User: The target is a bacterial universal stress protein, with this sequence: MEIKKILFPTDFMEGTVQAIPYAVDLAKKYGARLYIIHVIHEVTRATGLYVPHIAVDELYKSMQAEAEKEITRVYLEELRGFGDVEYKVLTGIPYEEIINFAENNAMNMIVMGTHGRKGLDRLFFGSTAEKVVKGAHCPVLTVRAKEFSE

The starting design is a 65-residue minibinder: MTEEEIEEVYEDALQFAANKRLAKRYFEEQGDPAKEKEAAEFLDQVAKKYLKRHGLEELLPLLNQ

Computed backbone of the complex, before any changes:
């Protein structure tokens, strides 16, 4: 088995941010390239809602531009000293885009965080993570977050 | 509604909150408080419509994170 491409999907939540050290460590150990992606959830196009001063396309472009900056901002310290990384921002349904990206780009492994949850008085694995585990054709390493506030 | 369905809707609400934060930060950096407010209100309306469809409007406050 040869691990050359590792995918790390991020939603910028603390539980996911806590998972990045595992992805970096594995990428270093295998000499693999790390792919960090974010999926902007594109539900708004399906609703037909109107925004009088902002075109819907401008809104999605604003989110994409800021997400590109946010990936760099959030992960700068964790990626210090590790240069074999690529960033991507996608738009669509998160689990579908993650699975499709992994297949289309021949990812050898997915490393992703799972969520603990506060506010509904129970812990959740994460719907995206569950669907990725069930649907991906490569190994998925899930990293359970330490206690946090949601 | 099953536990799995509730978890999916909750996670979607968190994603809508992330979309809202990204858009607000962009327009804040542009110095455009009118567009910042309009973007936030639009994204709140989208989330409210989605959450109402699933009977989980109590999750709408998540968009203020």
């Amino acid at each position: 088995m040869e691990i050359k491409k590792i995918l790390f999907p991020t939603d910028f939540m603390e539980g996911t941010v806590q998972a990045i050290p595992y992805a970096v460590d594995l990428a270093k150990k295998y000499g693999a390239r790390l792919y960090i992606i974010h999926v902007i959830h594109e539900v708004t196009r399906a609703t037909g809602l109107y925004v009088p001063h902002i075109a819907v396309d401008e809104l999605y472009k604003s989110m994409q531009a800021e997400a590109e900056k946010e990936i760099t901002r959030v992960y700068l310290e964790e990626l210090r000293g590790f240069g074999d990384v690529e960033y991507k921002v996608l738009t669509g349904i998160p689990y579908e885009e993650i699975i499709n990206f992994a297949e289309n780009n021949a990812m050898n492994m997915i490393v992703m965080g799972t969520h603990g949850r506060k506010g509904l008085d129970r812990l959740f694995f994460g719907s995206t993570a569950e669907k990725v585990v069930k649907g991906a054709h490569c190994p998925v390493l899930t990293v359970r977050a330490k206690e946090f506030s949601e | 509604m099953t536990e799995e369905e509730i978890e999916e809707v909750y996670e979607d609400a968190l994603q809508f909150a992330a979309n809202k934060r990204l858009a607000k930060r962009y327009f804040e950096e542009q110095g455009d408080p009118a567009k910042e407010k309009e973007a936030a209100e639009f994204l709140d309306q989208v989330a409210k419509k989605y959450l109402k469809r699933h009977g989980l409007e109590e999750l709408l406050p998540l968009l203020n994170q």

How does it sit on the target?

Expert: Two helices make the contacts. The first runs from target Arg122 and Ser127, past His41, to the target helix bearing Met63 and Glu66. The second lies against the target's Leu49 to Ile54 loop and Leu59. All structures and binding outcomes here are model predictions, not assay measurements.

User: What happens with Tyr10→Glu and Leu22→Phe in the binder?

Expert: This variant is predicted to bind more tightly and becomes the reference. Phe22 keeps leucine's contacts with target Met63, Glu66 and Ala67 and also reaches Phe12 and Glu70, so the ring may fill that site better. Glu10 gives up tyrosine's packing on target Arg117 and Leu120. Neither replacement can be credited alone.

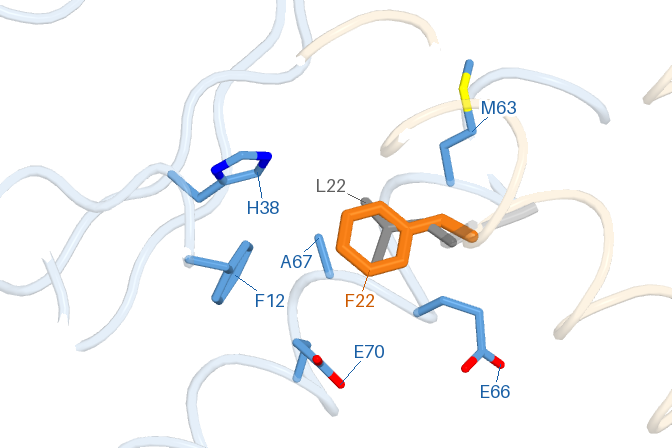
Leu22→Phe beside target Phe12, Met63 and Glu70, with the old side chain gray, the new one orange and target residues blue. In every panel, a dashed line is a polar contact in that particular model; the discussion ignores those that don't recur across predictions.

User: What about Glu8→Gln with Phe27→Tyr?

Expert: Computed binding is about the same, so the reference stays. Gln8 trades a salt bridge with target Lys131 for hydrogen bonds to it and Ser127. Tyr27 still rests on target Ile54 and Ser62, and hydrogen-bonds to Glu58. Both appear to be even exchanges.

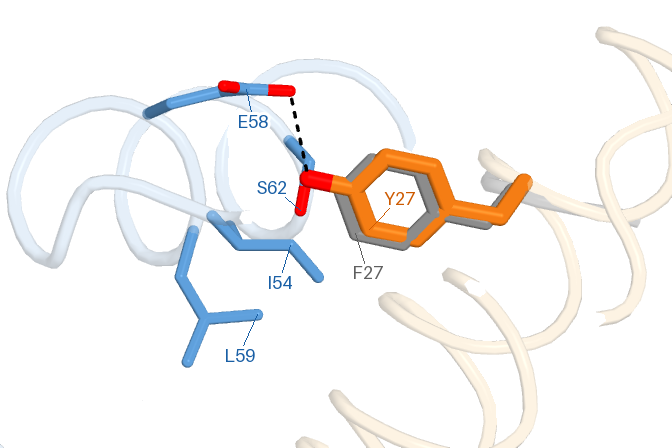
Phe27→Tyr with target Ile54, Glu58 and Ser62.

User: And Glu8→Trp with Tyr26→Leu?

Expert: The variant is predicted to bind much more weakly and is dropped. Trp8 lies against target Ser127 and Lys131 but cannot form the salt bridge. Leu26 keeps only target Ser62, losing Ala65 and Glu66. Either loss could matter.

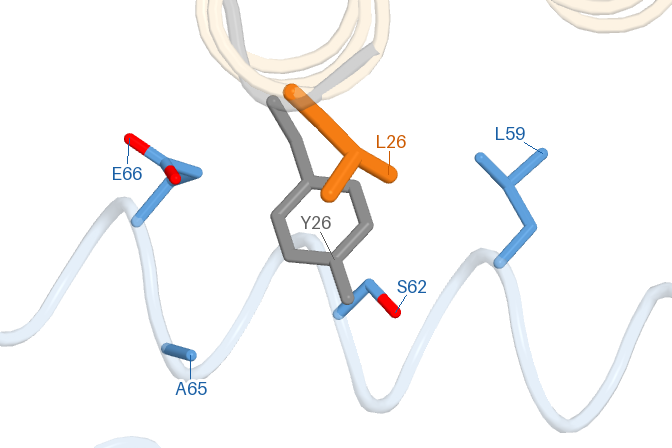
Tyr26→Leu with target Ser62, Ala65 and Glu66.

User: How do Glu7→His, Lys35→His and Gln45→Glu fare?

Expert: Predicted binding hardly moves, and the reference stands. His7 shifts from target Phe124 to Leu120, His35 keeps Ile54 but loses the salt bridge to Glu58, and Glu45 lets go of Leu49. The lost contacts seem to count for little.

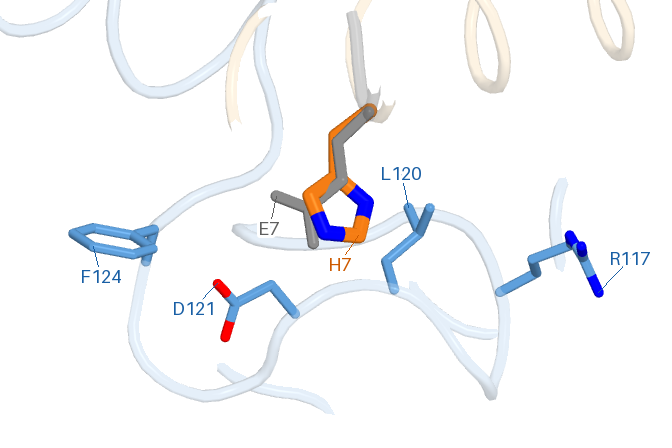
Glu7→His with target Leu120 and Phe124.

User: What do Phe22→Ile and Glu38→Arg do?

Expert: Computed binding goes down sharply, so neither is kept. Ile22 holds target Met63 and Glu66 but falls short of Phe12, Ala67 and Glu70. Arg38 loses glutamate's packing on target Pro52 and His53, and its hydrogen bonds to His53. Two sites weaken together, leaving the cause open.

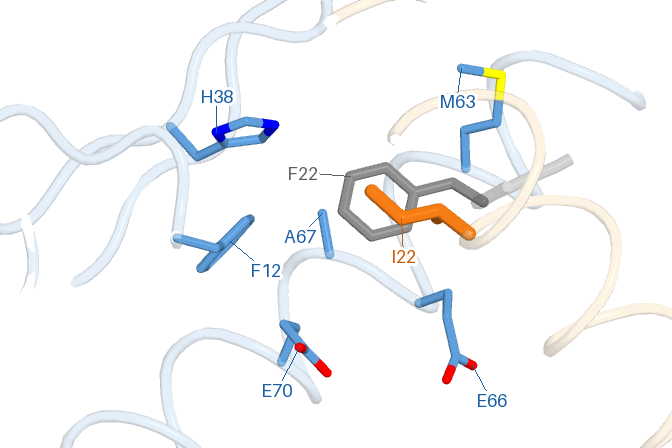
Phe22→Ile with target Phe12, Met63, Ala67 and Glu70.

User: What about Glu3→Asp, Asp12→Asn and Phe42→Tyr?

Expert: This is a better predicted binder, and it becomes the reference. Asp3 forms a salt bridge with target Arg122 and touches Leu123, where Glu3 had no stable contact in the previous reference. Asn12 keeps the hydrogen bond to target His41, and Tyr42 keeps Leu49, Val51 and Leu59. Firmer anchoring of the first helix may help, though no replacement is isolated.

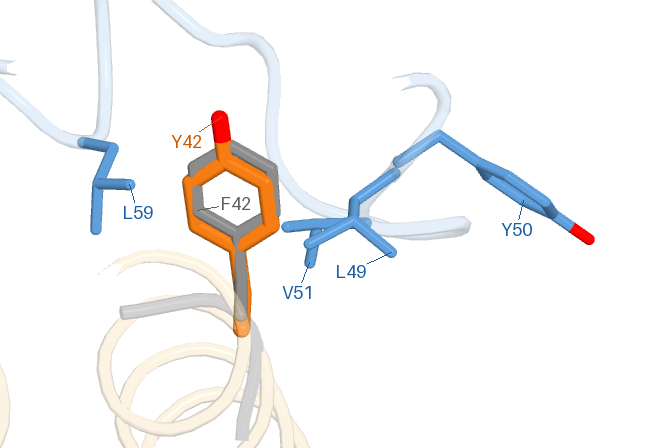
Phe42→Tyr with target Leu49, Val51 and Leu59.

User: And Glu7→His with Glu10→Ile?

Expert: The pair is predicted to bind more weakly and is set aside. His7 moves from target Leu123 and Gly126 to Phe124, Ile10 only grazes Leu120, and the binder's Asp3 loses its salt bridge. His7 was tolerated earlier, so the cost may lie with Ile10 or with disturbing the new anchor.

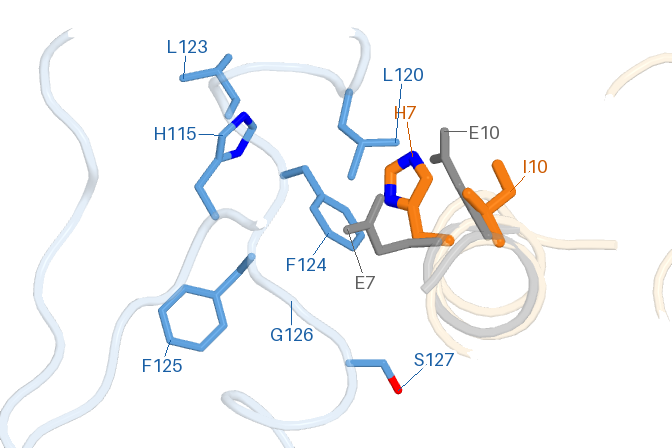
Glu7→His and Glu10→Ile with target Leu120, Leu123, Phe124 and Gly126.

User: How about Glu8→Trp with Glu10→Asp?

Expert: This is a far poorer predicted binder, so the reference stays. Asp10 gains a salt bridge to target Arg117 and packing on Leu120, but Trp8 forfeits the bridge to Lys131. Both Trp8 variants fall steeply while the Gln8 variant holds level, suggesting this spot suits a slim polar side chain.

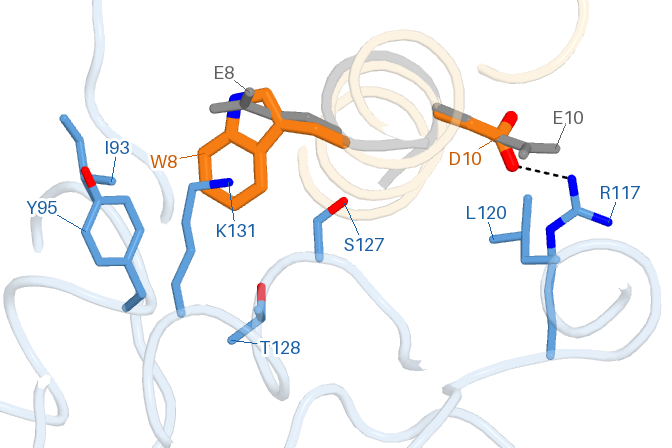
Glu8→Trp and Glu10→Asp with target Arg117, Ser127 and Lys131.

User: What comes of Glu38→Lys and Lys49→Met?

Expert: Computed binding is essentially unchanged, and neither is adopted. Lys38 loses all of glutamate's contacts with target Val51 to His53. Met49 swaps a hydrogen bond to the target's Thr47 backbone for packing on its Leu49. Unless that compensates, Glu38 looks dispensable, which points toward Ile22 as the earlier problem.

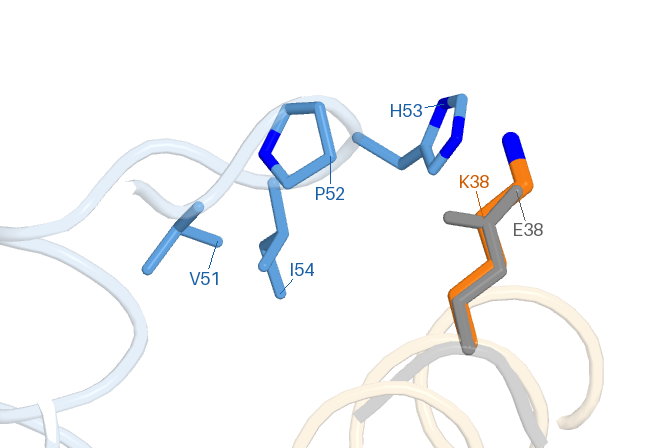
Glu38→Lys with target Val51, Pro52 and His53.

User: And Phe22→His with Arg25→Asp?

Expert: Computed binding goes down, and the reference holds. His22 keeps most of phenylalanine's contacts and hydrogen-bonds to target Glu70, but is more polar. Asp25 loses arginine's salt bridge to Glu70 and puts a negative charge near target Glu66. Repulsion or weaker hydrophobic packing could be responsible.

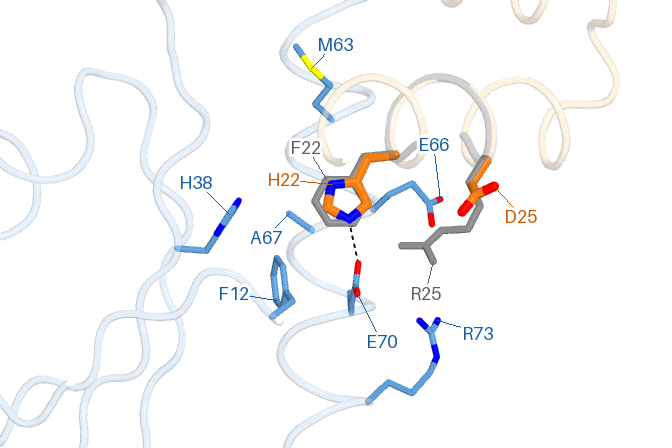
Phe22→His and Arg25→Asp with target Met63, Glu66 and Glu70.

User: What about Glu10→Phe with Asn12→Tyr?

Expert: Predicted binding is much weaker, so both are discarded. Phe10 gains packing on target Arg117 and Leu120, while Tyr12 touches His41 without asparagine's hydrogen bond. Binder residues 3, 4 and 7 all lose target Leu123, so the added bulk may shift the helix.

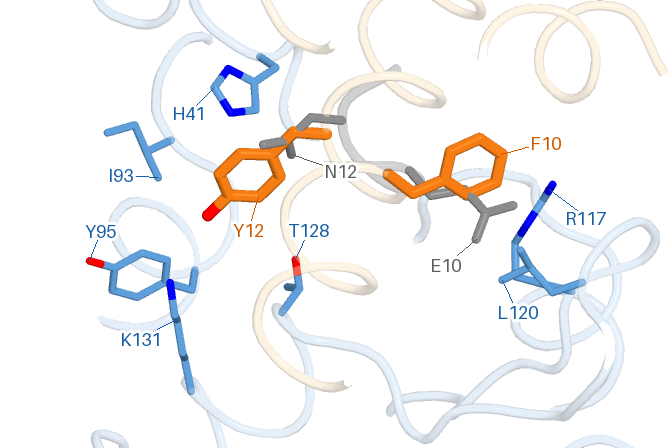
Asn12→Tyr and Glu10→Phe with target His41, Arg117 and Leu120.

User: How do Glu7→Tyr, Phe16→Thr and Tyr26→Lys compare?

Expert: They make a poorer predicted binder and are not kept. Tyr7 trades target Gly126 for Leu120, Thr16 only brushes His41 and Val43 where phenylalanine lay against them, and Lys26 loses Ala65. The binder's Asp3 also loses its salt bridge. Removing two aromatic rings plausibly contributes.

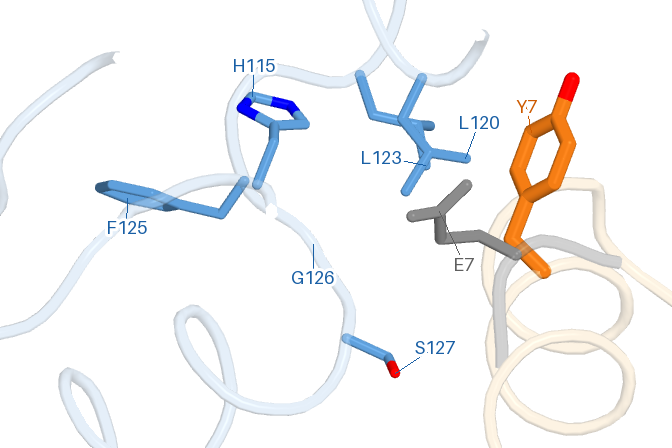
Glu7→Tyr with target Leu120, Leu123 and Gly126.

User: And Asn12→Asp, Phe16→Tyr and Lys35→Phe?

Expert: The variant is predicted to bind more weakly, leaving the reference in place. Asp12 still hydrogen-bonds to target His41, but Tyr16 loses that residue and keeps only Val43. Phe35 leaves target Ile54 and Glu58 for His53. Since His35 also lost the Glu58 bridge without apparent harm, the altered packing is a likelier cause.

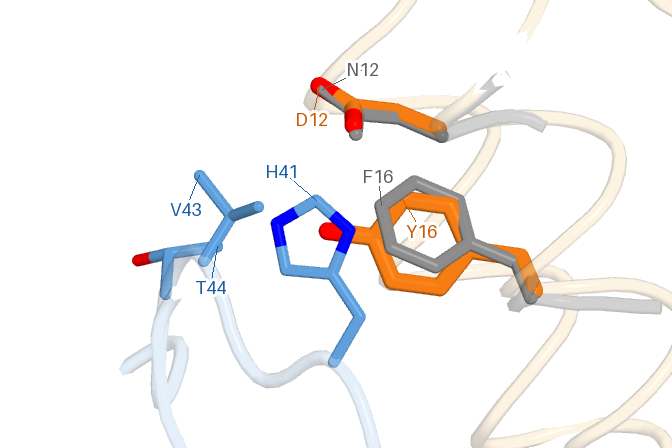
Phe16→Tyr and Asn12→Asp with target His41 and Val43.

User: What about Gln15→Ser with Leu43→Trp?

Expert: Computed binding goes up, making this the reference. Leu43 touched only target Leu59, whereas Trp43 spans target Val43, Tyr60 and Met63, a hydrophobic patch that should suit a broad ring. Ser15 gains a hydrogen bond to target His41 as the binder's Asn12 loses its own. Either replacement may contribute.

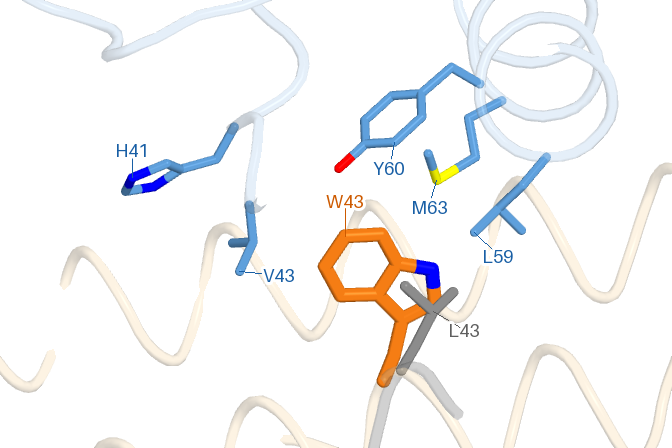
Leu43→Trp with target Val43, Leu59, Tyr60 and Met63.

User: What happens with Phe27→Leu and Lys49→Gly?

Expert: This variant is predicted to bind far more weakly and is dropped. Leu27 loses the ring's contacts with target Ile54, Glu58 and Ser62, and Gly49 loses the hydrogen bond to Thr47. The Met49 variant tolerated losing that bond, so the missing ring is suspect, though glycine could also loosen the helix.

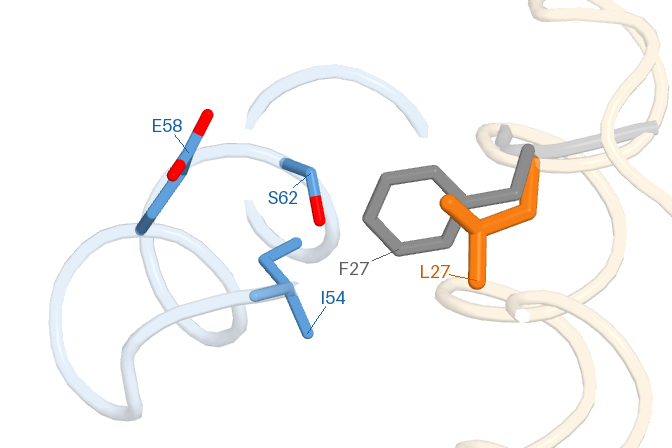
Phe27→Leu with target Ile54, Glu58 and Ser62.

User: And Asn12→Asp with Phe27→Tyr?

Expert: Predicted binding stays about level, and the reference remains. Asp12 rests on target His41 as asparagine does. Tyr27 again keeps target Ile54 and Ser62 and hydrogen-bonds to Glu58, so either ring seems to serve.

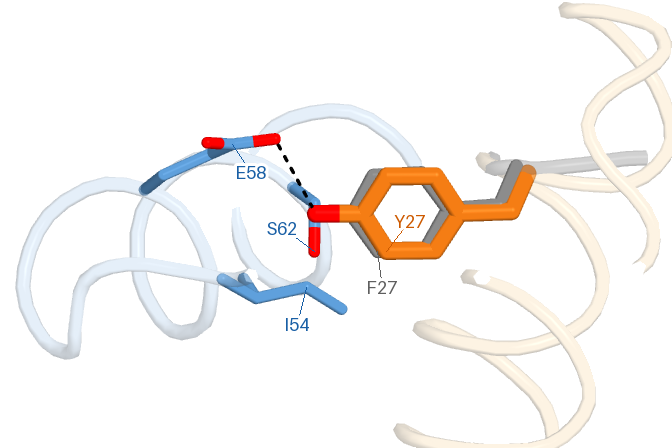
Phe27→Tyr with target Ile54, Glu58 and Ser62.

User: Which design comes out best overall?

Expert: The one carrying Glu3→Asp, Tyr10→Glu, Asp12→Asn, Gln15→Ser, Leu22→Phe, Phe42→Tyr and Leu43→Trp. It is predicted to bind much more tightly than the start, with a confidently modelled interface in which Glu10 now forms a salt bridge to target Arg117.

Its sequence is: MTDEEIEEVEENALSFAANKRFAKRYFEEQGDPAKEKEAAEYWDQVAKKYLKRHGLEELLPLLNQ

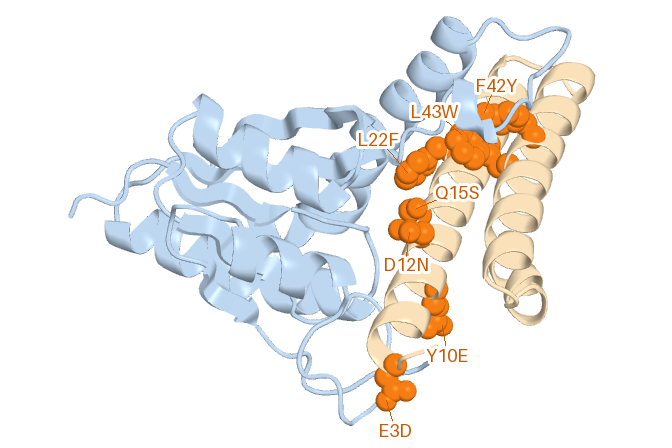
The final complex, with the target pale blue, the binder pale orange and side chains that differ from the start as orange spheres.

User: What does this target want from a binder?

Expert: The predictions favor an aromatic core, though replacements come in groups and each position's role is inferred. Binder Phe22 and Trp43 cover the patch around target Met63, Phe16 covers His41 and Val43, Tyr26 and Phe or Tyr at 27 flank Ser62, and Tyr42 meets the Leu49 loop.

Around that core they favor complementary polar groups: binder Asp3 at target Arg122, Glu10 at Arg117, Glu or Gln at 8 by Lys131, Arg25 at Glu70, and small polar residues at 12 and 15 by His41. Binder Glu11, never varied, hydrogen-bonds to target Ser127 and Thr128. Positions 38 and 45 seem more forgiving.

They disfavor giving up the rings at binder positions 16, 22, 26 and 27, placing an acid at 25, and putting bulky aromatics at 8, 10 or 12.